# Tuning a nanobody against thioredoxin, one mutation at a time

The target is thioredoxin from Oscillospiraceae.

Target sequence: MIVNLDKNSFKTAIQSEKPILVDFWASWCAPCMMQGEILHQLDEKYPDLQIGKVNVDENRELAMQFRVDSIPTMILFKNNKPLELLIGLRPTDALLELFKKHGASV

Starting nanobody, numbered sequentially along the chain: DVQLVESGGGLVQPGGSLRLSCAASESIFRGNIMAWYRQGPGEQRELVAVISSEGGTYYADSVKGRFTISRDNAKNMVYLLMSNLRPEDTAVYYCNRDNREPWGQGTQVTVSS

This is the structural model for those sequences.
Amino acid sequence: MIVNLDKNSFKTAIQSEKPILVDFWASWCAPCMMQGEILHQLDEKYPDLQIGKVNVDENRELAMQFRVDSIPTMILFKNNKPLELLIGLRPTDALLELFKKHGASV
Amino acid sequence: DVQLVESGGGLVQPGGSLRLSCAASESIFRGNIMAWYRQGPGEQRELVAVISSEGGTYYADSVKGRFTISRDNAKNMVYLLMSNLRPEDTAVYYCNRDNREPWGQGTQVTVSS
Repeated sequence: MIVNLDKNSFKTAIQSEKPILVDFWASWCAPCMMQGEILHQLDEKYPDLQIGKVNVDENRELAMQFRVDSIPTMILFKNNKPLELLIGLRPTDALLELFKKHGASV
Repeated sequence: DVQLVESGGGLVQPGGSLRLSCAASESIFRGNIMAWYRQGPGEQRELVAVISSEGGTYYADSVKGRFTISRDNAKNMVYLLMSNLRPEDTAVYYCNRDNREPWGQGTQVTVSS
């Protein structure tokens, strides 16, 4: 499931006992749009995987808090802890491996 | 040292077609995502279409189904085939790898009867 996050829903989402992948993006960012397509395809095949999207132009404080200084950047969270940091465009199989590593059923 | 050159713009009637070309230096082009952006009068520059080095594509909703991005990796060229053009497509069109310097001069597309 893919959800758009703001600072309030982000706090709730990252508390999940299941891993959630949070994608920091902007509409002007070409590789972010490609990453978004990859995330949609992943969600269609594995709808139980948790994916959050944070638009950095609308959520500058979150981007600053997590030192997101280039996009796309994805951070995998579980139990309120950042577990993986991905900078740049990543293919489906790389994302699946990280979900498996942290206990998702794929 | 010219790094990005857009061409192929012009004046066209609504419903018409144009093919834009972008010549990029190898350092900008090789192995990188390439994209087309556009900037209409008084507007911010917006992303139009993206193509990966492997040929995967993305299109903004406003142009999906009407525009086709392609690339020739041997010639370091990116293309944008624009079909069924509308007045709201009027803009200066730029190619770029990811919204970064350097920018070319762009090529003007004007859709008007």

The structures and effects on binding described here are all computed from a model of the interface, and none has been measured.

## Step 1: N99L

What would you expect N99L, in the nanobody's CDR3, to do to the predicted strength of binding?

Result: Probably weaken it, and by a lot. In the starting design, our first reference, N99 rests against the target's W28. With leucine there, the model cannot place the nanobody on the target with confidence. A hydrophobic side chain might seem a natural partner for tryptophan, but this spot appears to prefer the shape or polarity of asparagine's flat amide. N99 stays.

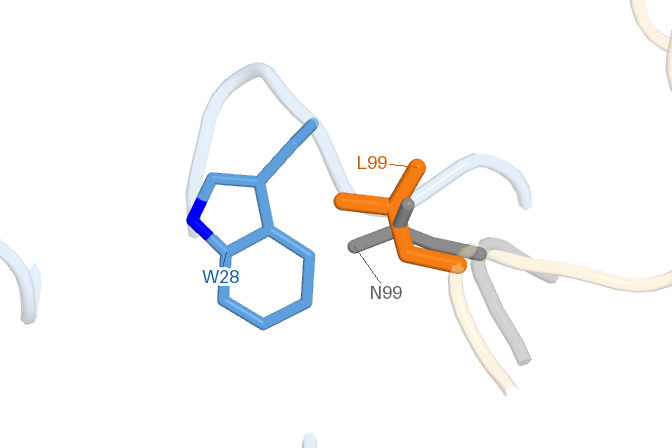
N99L beside the target's W28, with the old side chain in gray, the new one in orange and the target in blue. Only one of the repeated predictions is pictured each time, with dashes for its possible hydrogen bonds; the text goes by what most predictions agree on, which may be fewer bonds.

## Step 2: V50W

Does V50W, in CDR2, push the predicted affinity up or down?

Result: Down, sharply. The reference's V50 sits against A30 and M34, on a helix of the target, and the tryptophan variant has no reliable binding mode. Valine already reaches this nonpolar surface, so a large double ring probably has nowhere to go without forcing the proteins apart. The mutation is dropped.

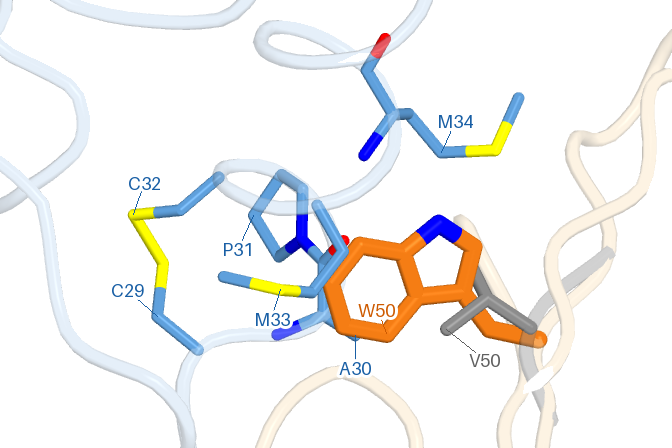
V50W laid onto the reference's pose, with target residues C29 through M34.

## Step 3: R97Y

Would R97Y, in CDR3, strengthen the nanobody's modelled grip on the target?

Result: No, predicted binding stays roughly where it was. R97 only grazes the target's A30, and tyrosine grazes A30 and P31. Next door, the nanobody's D98 loses its hydrogen bond to the backbone of A30. Position 97 seems peripheral enough to accept a very different side chain, though the swap brings no clear benefit. The reference keeps R97.

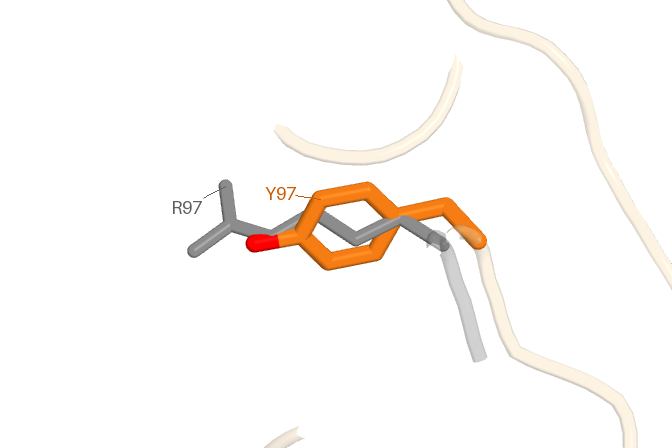
R97Y, with no target residue close enough to be drawn.

## Step 4: S52V

Is S52V, in CDR2, predicted to favour binding or disfavour it?

Result: It strongly disfavours it in the model. S52 makes only slight contact with the target's M34, yet with valine the predicted arrangement of the complex becomes uncertain. So small a contact does not explain so large a loss. One possibility is that a branched side chain crowds this part of CDR2 or alters its shape. Serine remains.

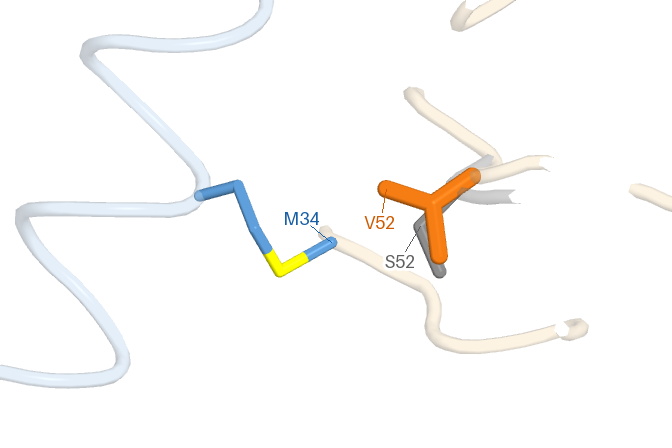
S52V near the target's M34.

## Step 5: D98F

What should D98F, in CDR3, do to the computed binding strength, if anything?

Result: Probably weaken it severely. The reference's D98 does two jobs, hydrogen bonding to the backbone of the target's A30 and leaning against P31. With phenylalanine, the model finds no convincing way to dock the nanobody. The ring has no polar group to offer the backbone, and it is likely too large for the space. D98F is set aside.

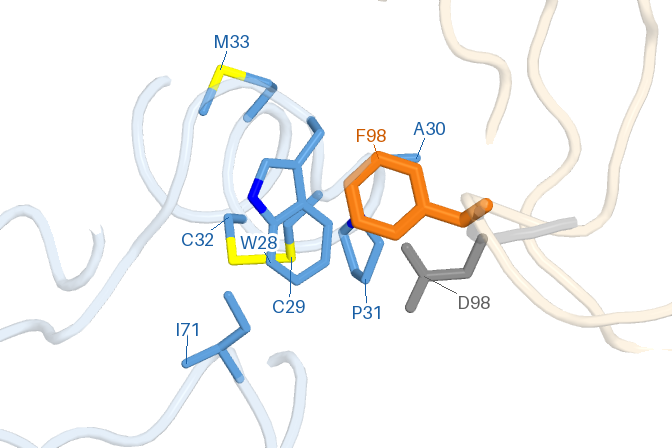
D98F laid onto the reference's pose, with target residues W28 through M33 and I71.

## Step 6: D98R

Which way does D98R move the predicted affinity, up or down?

Result: Down, by a wide margin. Where aspartate holds the target's A30 and P31, arginine leaves the model unsure how the proteins meet. Arginine can form hydrogen bonds, but it carries a positive charge at the end of a long chain. It plausibly overshoots a backbone partner that a short side chain reaches easily. The reference is unchanged.

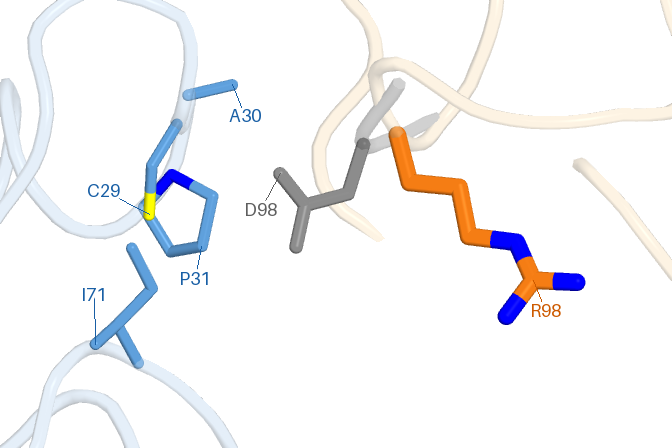
D98R laid onto the reference's pose, near the target's C29, A30, P31 and I71.

## Step 7: D98M

Would D98M be expected to tighten the nanobody's hold?

Result: No, the predicted grip is much weaker. No dependable complex emerges to replace the one in which D98 meets the target's A30 and P31. Methionine is flexible and uncharged, so it could in principle mould itself around a proline. It is a poor hydrogen-bond partner, however, and flexibility apparently cannot make up for that and its extra length. It is not kept.

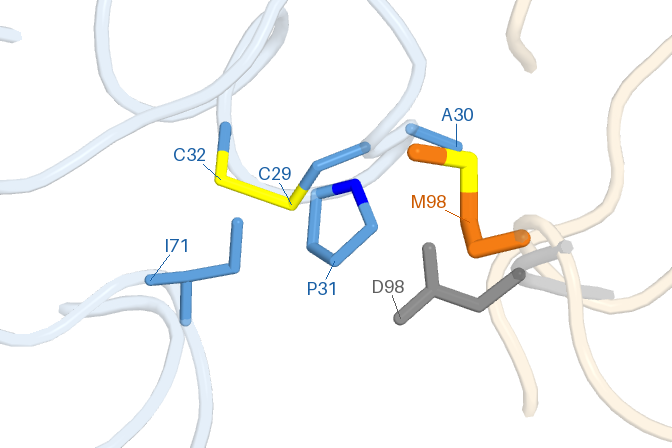
D98M laid onto the reference's pose, with target residues C29 through C32 and I71.

## Step 8: Y58D

Does the model suggest that Y58D, in CDR2, favours binding or disfavours it?

Result: It is predicted to disfavour it heavily. Y58 lies against M33 and E37 on the target's helix, and the aspartate variant cannot be positioned with any certainty. The mutation would take a hydrophobic surface away from the methionine and put a negative charge near the glutamate. Either could account for the loss. Y58 stays in the reference.

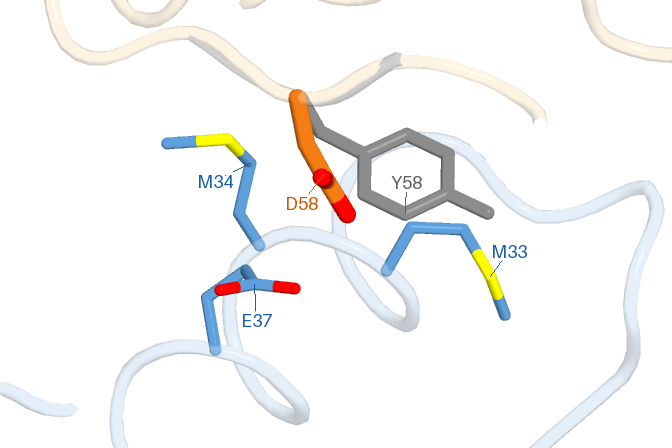
Y58D laid onto the reference's pose, beside the target's M33, M34 and E37.

## Step 9: D98Y

What effect would you expect D98Y to have on predicted binding?

Result: Probably a large weakening. The contacts of D98 with the target's A30 and P31 again give way to an uncertain docking. Tyrosine does have a hydroxyl for hydrogen bonding, but it sits at the far end of a rigid ring. The likely lesson is that a polar group helps here only at the right distance from the nanobody's backbone. This variant is discarded.

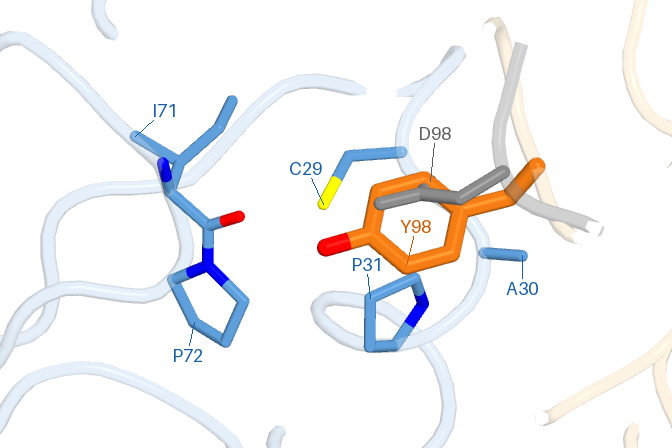
D98Y laid onto the reference's pose, near the target's C29, A30, P31, I71 and P72.

## Step 10: D98N

Does D98N send the computed affinity up or down?

Result: Up, in the prediction. N98 makes the same contacts as D98, a hydrogen bond to the backbone of the target's A30 and close contact with P31, so the contacts alone do not explain the gain. Asparagine keeps aspartate's size and shape while losing its charge, and a neutral amide may be less costly to tuck away from water. D98N is carried forward as the new reference.

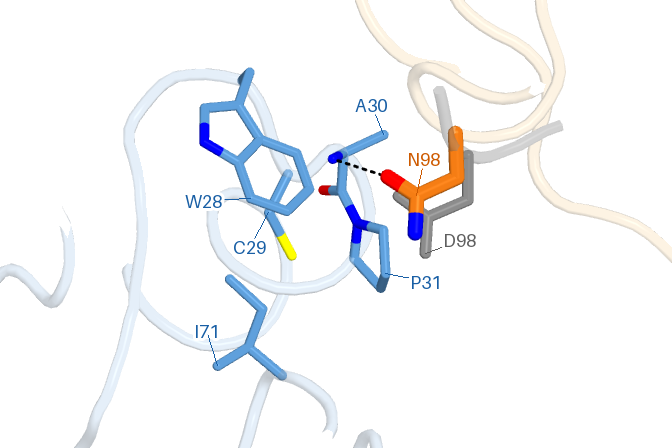
D98N with target residues W28 through P31 and I71.

## Step 11: N99D

Would N99D, in CDR3, strengthen the predicted grip?

Result: No, it weakens the modelled grip. N99 sits firmly against the target's W28, whereas D99 only brushes it. The two side chains are nearly the same shape, which points to chemistry as the cause. A carboxylate prefers to stay surrounded by water and is probably a poorer neighbour for the tryptophan ring. The reference keeps N99.

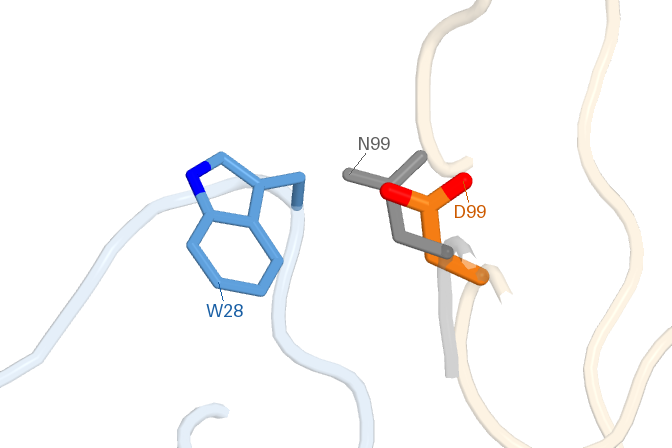
N99D beside the target's W28.

## Step 12: S52G

Is S52G, in CDR2, expected to favour binding or disfavour it?

Result: Neither, it seems from the prediction. Glycine skims the target's M34 much as serine does, and the nanobody's I33, in CDR1, picks up a contact with M34 without any clear benefit. Taken with S52V, this suggests that position 52 needs to be small and can do without the hydroxyl. S52G is not adopted.

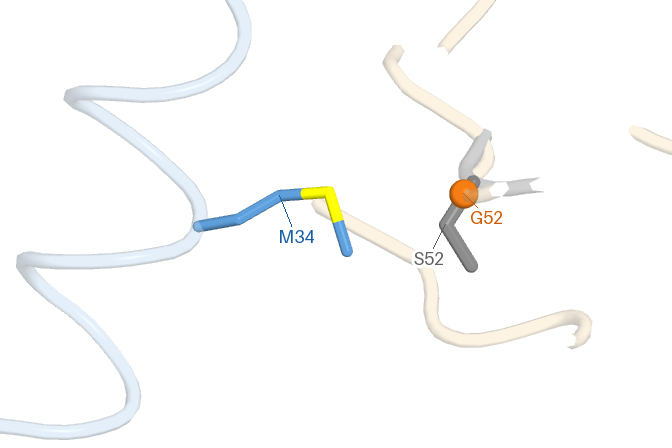
S52G near the target's M34.

## Step 13: Y59L

What, if anything, should Y59L in CDR2 do to the modelled strength of binding?

Result: Probably strengthen it. Neither tyrosine nor leucine at position 59 touches the target consistently. The only contact that changes is a loss, as the nanobody's framework residue L47 stops resting on the target's A30. The contacts therefore do not explain the improvement, though an indirect effect on how CDR2 sits is conceivable. The reference becomes Y59L+D98N.

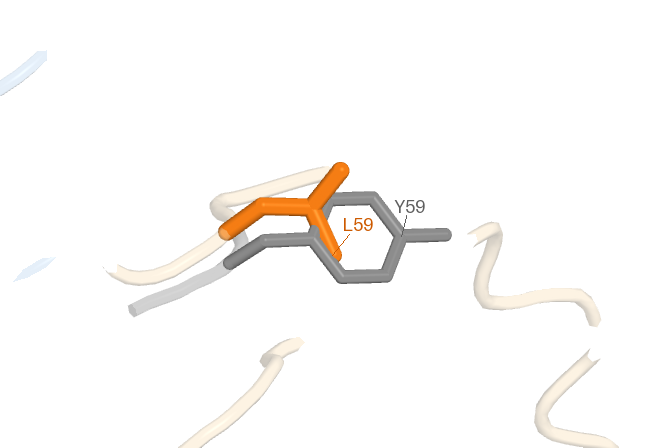
Y59L, with no target residue near enough to be drawn.

## Step 14: N98G

Does N98G, in CDR3, raise or lower the predicted affinity?

Result: It lowers it steeply in the model. Glycine removes the side chain that hydrogen bonds to the target's A30 and leans on P31, and the nanobody no longer docks convincingly. It may also make CDR3 floppier. Avoiding bulk is apparently not enough at this position, which seems to need a side chain that engages the target. N98 is retained.

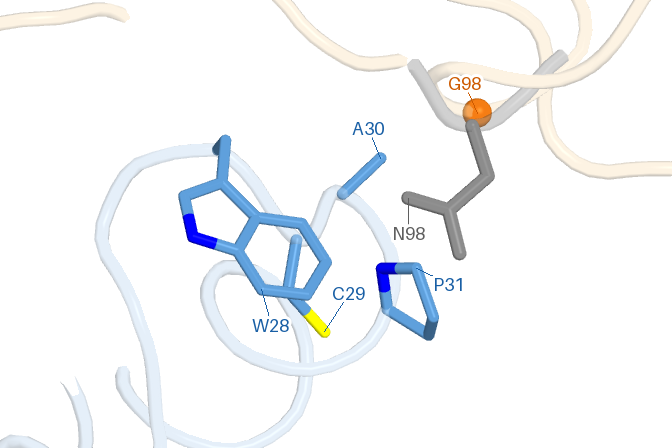
N98G with target residues W28 through P31.

## Step 15: G56N

Would G56N, in CDR2, firm up the computed hold on the target?

Result: No, predicted binding is about the same. G56 lies at the fringe of the target's M34, and N56 makes similarly faint contact. There appears to be room for a side chain here, but little for an amide to gain beside a methionine. The reference keeps its glycine.

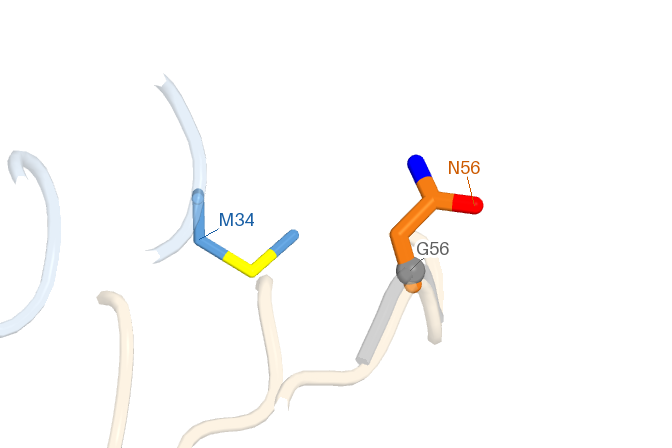
G56N near the target's M34.

## Step 16: N98S

In the prediction, does N98S favour binding or disfavour it?

Result: It disfavours modelled binding, though less drastically than glycine. S98 keeps the hydrogen bond to the backbone of the target's A30 but loses the close contact with P31. The nanobody's L47 regains its contact with A30, which is not enough to compensate. Serine seems to do only half the job, while asparagine both bonds to the backbone and reaches the proline. N98 stays.

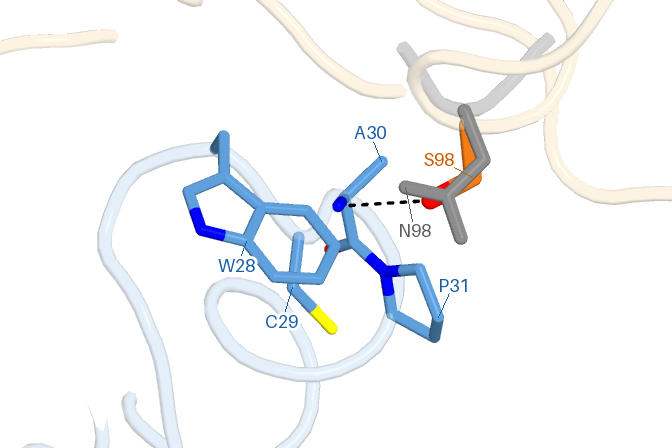
N98S with target residues W28 through P31.

## Step 17: T57M

What would you expect T57M, in CDR2, to do to the computed binding strength?

Result: Probably nothing. T57 just brushes the target's M34. The longer methionine brushes E37 as well, but settles against neither. Like its neighbour at 56, this position seems to lie on the rim of the interface, where extra reach adds little. The mutation is left out.

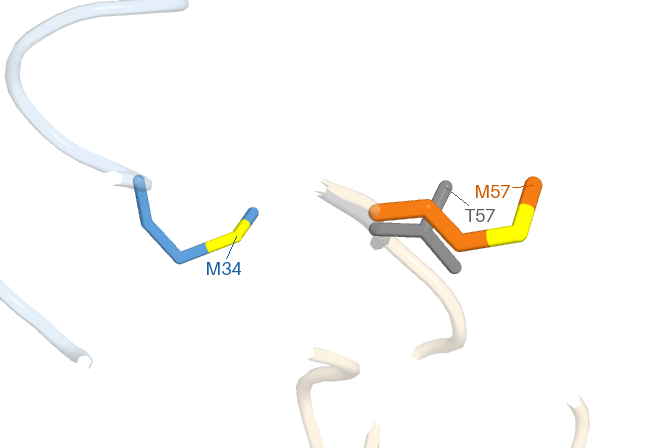
T57M near the target's M34.

## Step 18: Y58V

Does Y58V, in CDR2, push the modelled affinity up or down?

Result: Up, and by a large predicted margin. Y58 contacts the target's M33 and E37, and V58 keeps both while adding M34. Other parts of the nanobody close in too: I33 now lies against the target's M34, Y37 against W28, and V50 against M33.

A smaller side chain making more contact suggests that the tyrosine ring was holding the two surfaces slightly apart. Valine may let them settle together while still giving the methionines a hydrophobic partner. That also fits Y58D, which is small but charged. The reference becomes Y58V+Y59L+D98N.

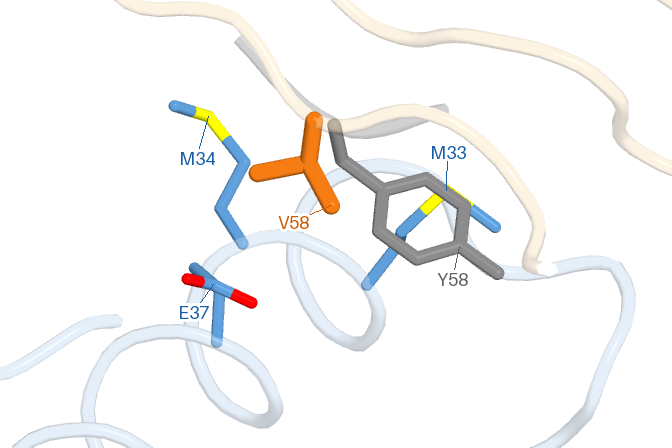
Y58V beside the target's M33, M34 and E37.

## Step 19: N99D

Would N99D strengthen the predicted grip now that the reference also carries Y58V+Y59L?

Result: No, it weakens the predicted grip greatly. N99 still rests on the target's W28 in the reference, but with aspartate the model cannot settle on a bound arrangement. The loss is larger than in step 11. Perhaps the closer fit leaves a charge less room to escape toward water, although the contacts cannot confirm that. N99 remains.

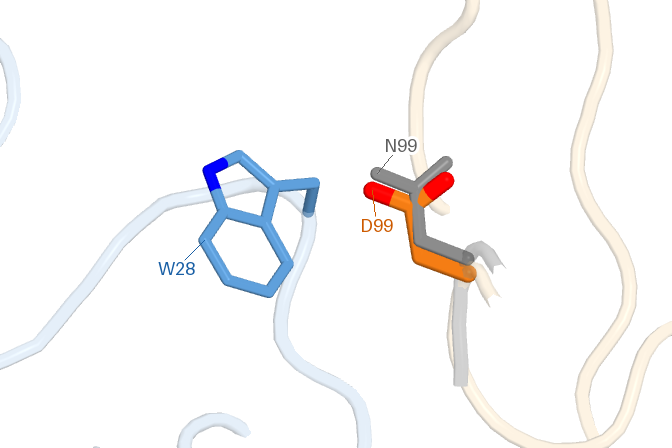
N99D laid onto the reference's pose, beside the target's W28.

## The final design

The best design overall is the one from step 18, Y58V+Y59L+D98N. It is predicted to bind far better than the starting nanobody, and its interface is modelled with confidence.

Final sequence: DVQLVESGGGLVQPGGSLRLSCAASESIFRGNIMAWYRQGPGEQRELVAVISSEGGTVLADSVKGRFTISRDNAKNMVYLLMSNLRPEDTAVYYCNRNNREPWGQGTQVTVSS

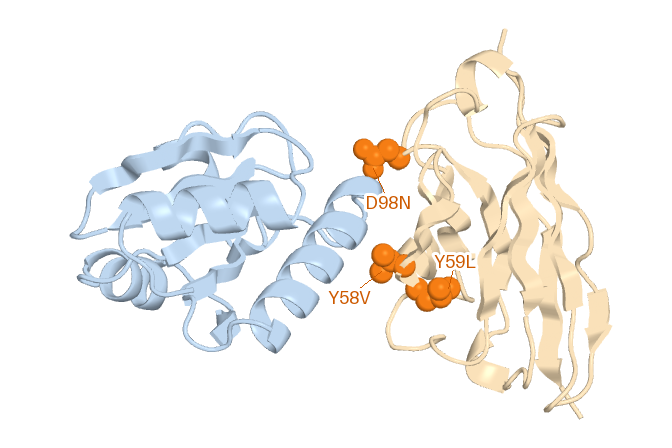
The final complex, with the target in pale blue, the nanobody in pale orange and the side chains that differ from the start as orange spheres.

## What this target wants from a binder

The predictions favour a close fit to one compact patch of the target, made of W28 in a loop and the helical residues A30, P31, M33, M34 and E37.

Around the target's W28, A30 and P31, they favour short, neutral, polar side chains from CDR3. Asparagine is the best residue tried at nanobody position 98, where it hydrogen bonds to the A30 backbone and rests on P31. Aspartate and serine do less well, and glycine and the long or aromatic residues do far worse. Position 99 also prefers asparagine against W28, over both leucine and aspartate. The nanobody's framework Y37, never varied here, both touches W28 and hydrogen bonds to its backbone.

Along the target's M33 and M34, the predictions favour compact hydrophobic side chains. Valines at nanobody positions 50 and 58 cover both methionines, supported by L47 on M33 and by I33 and S52 on M34. Position 52 should stay small. Leucine at 59 helps in the model for reasons the contacts do not reveal, while the mutations tried at 56, 57 and 97 make little difference.

The main things to avoid, by these predictions, are added bulk at nanobody positions 50, 52 and 98, a negative charge at 58 or 99, and the loss of the side chain at 98.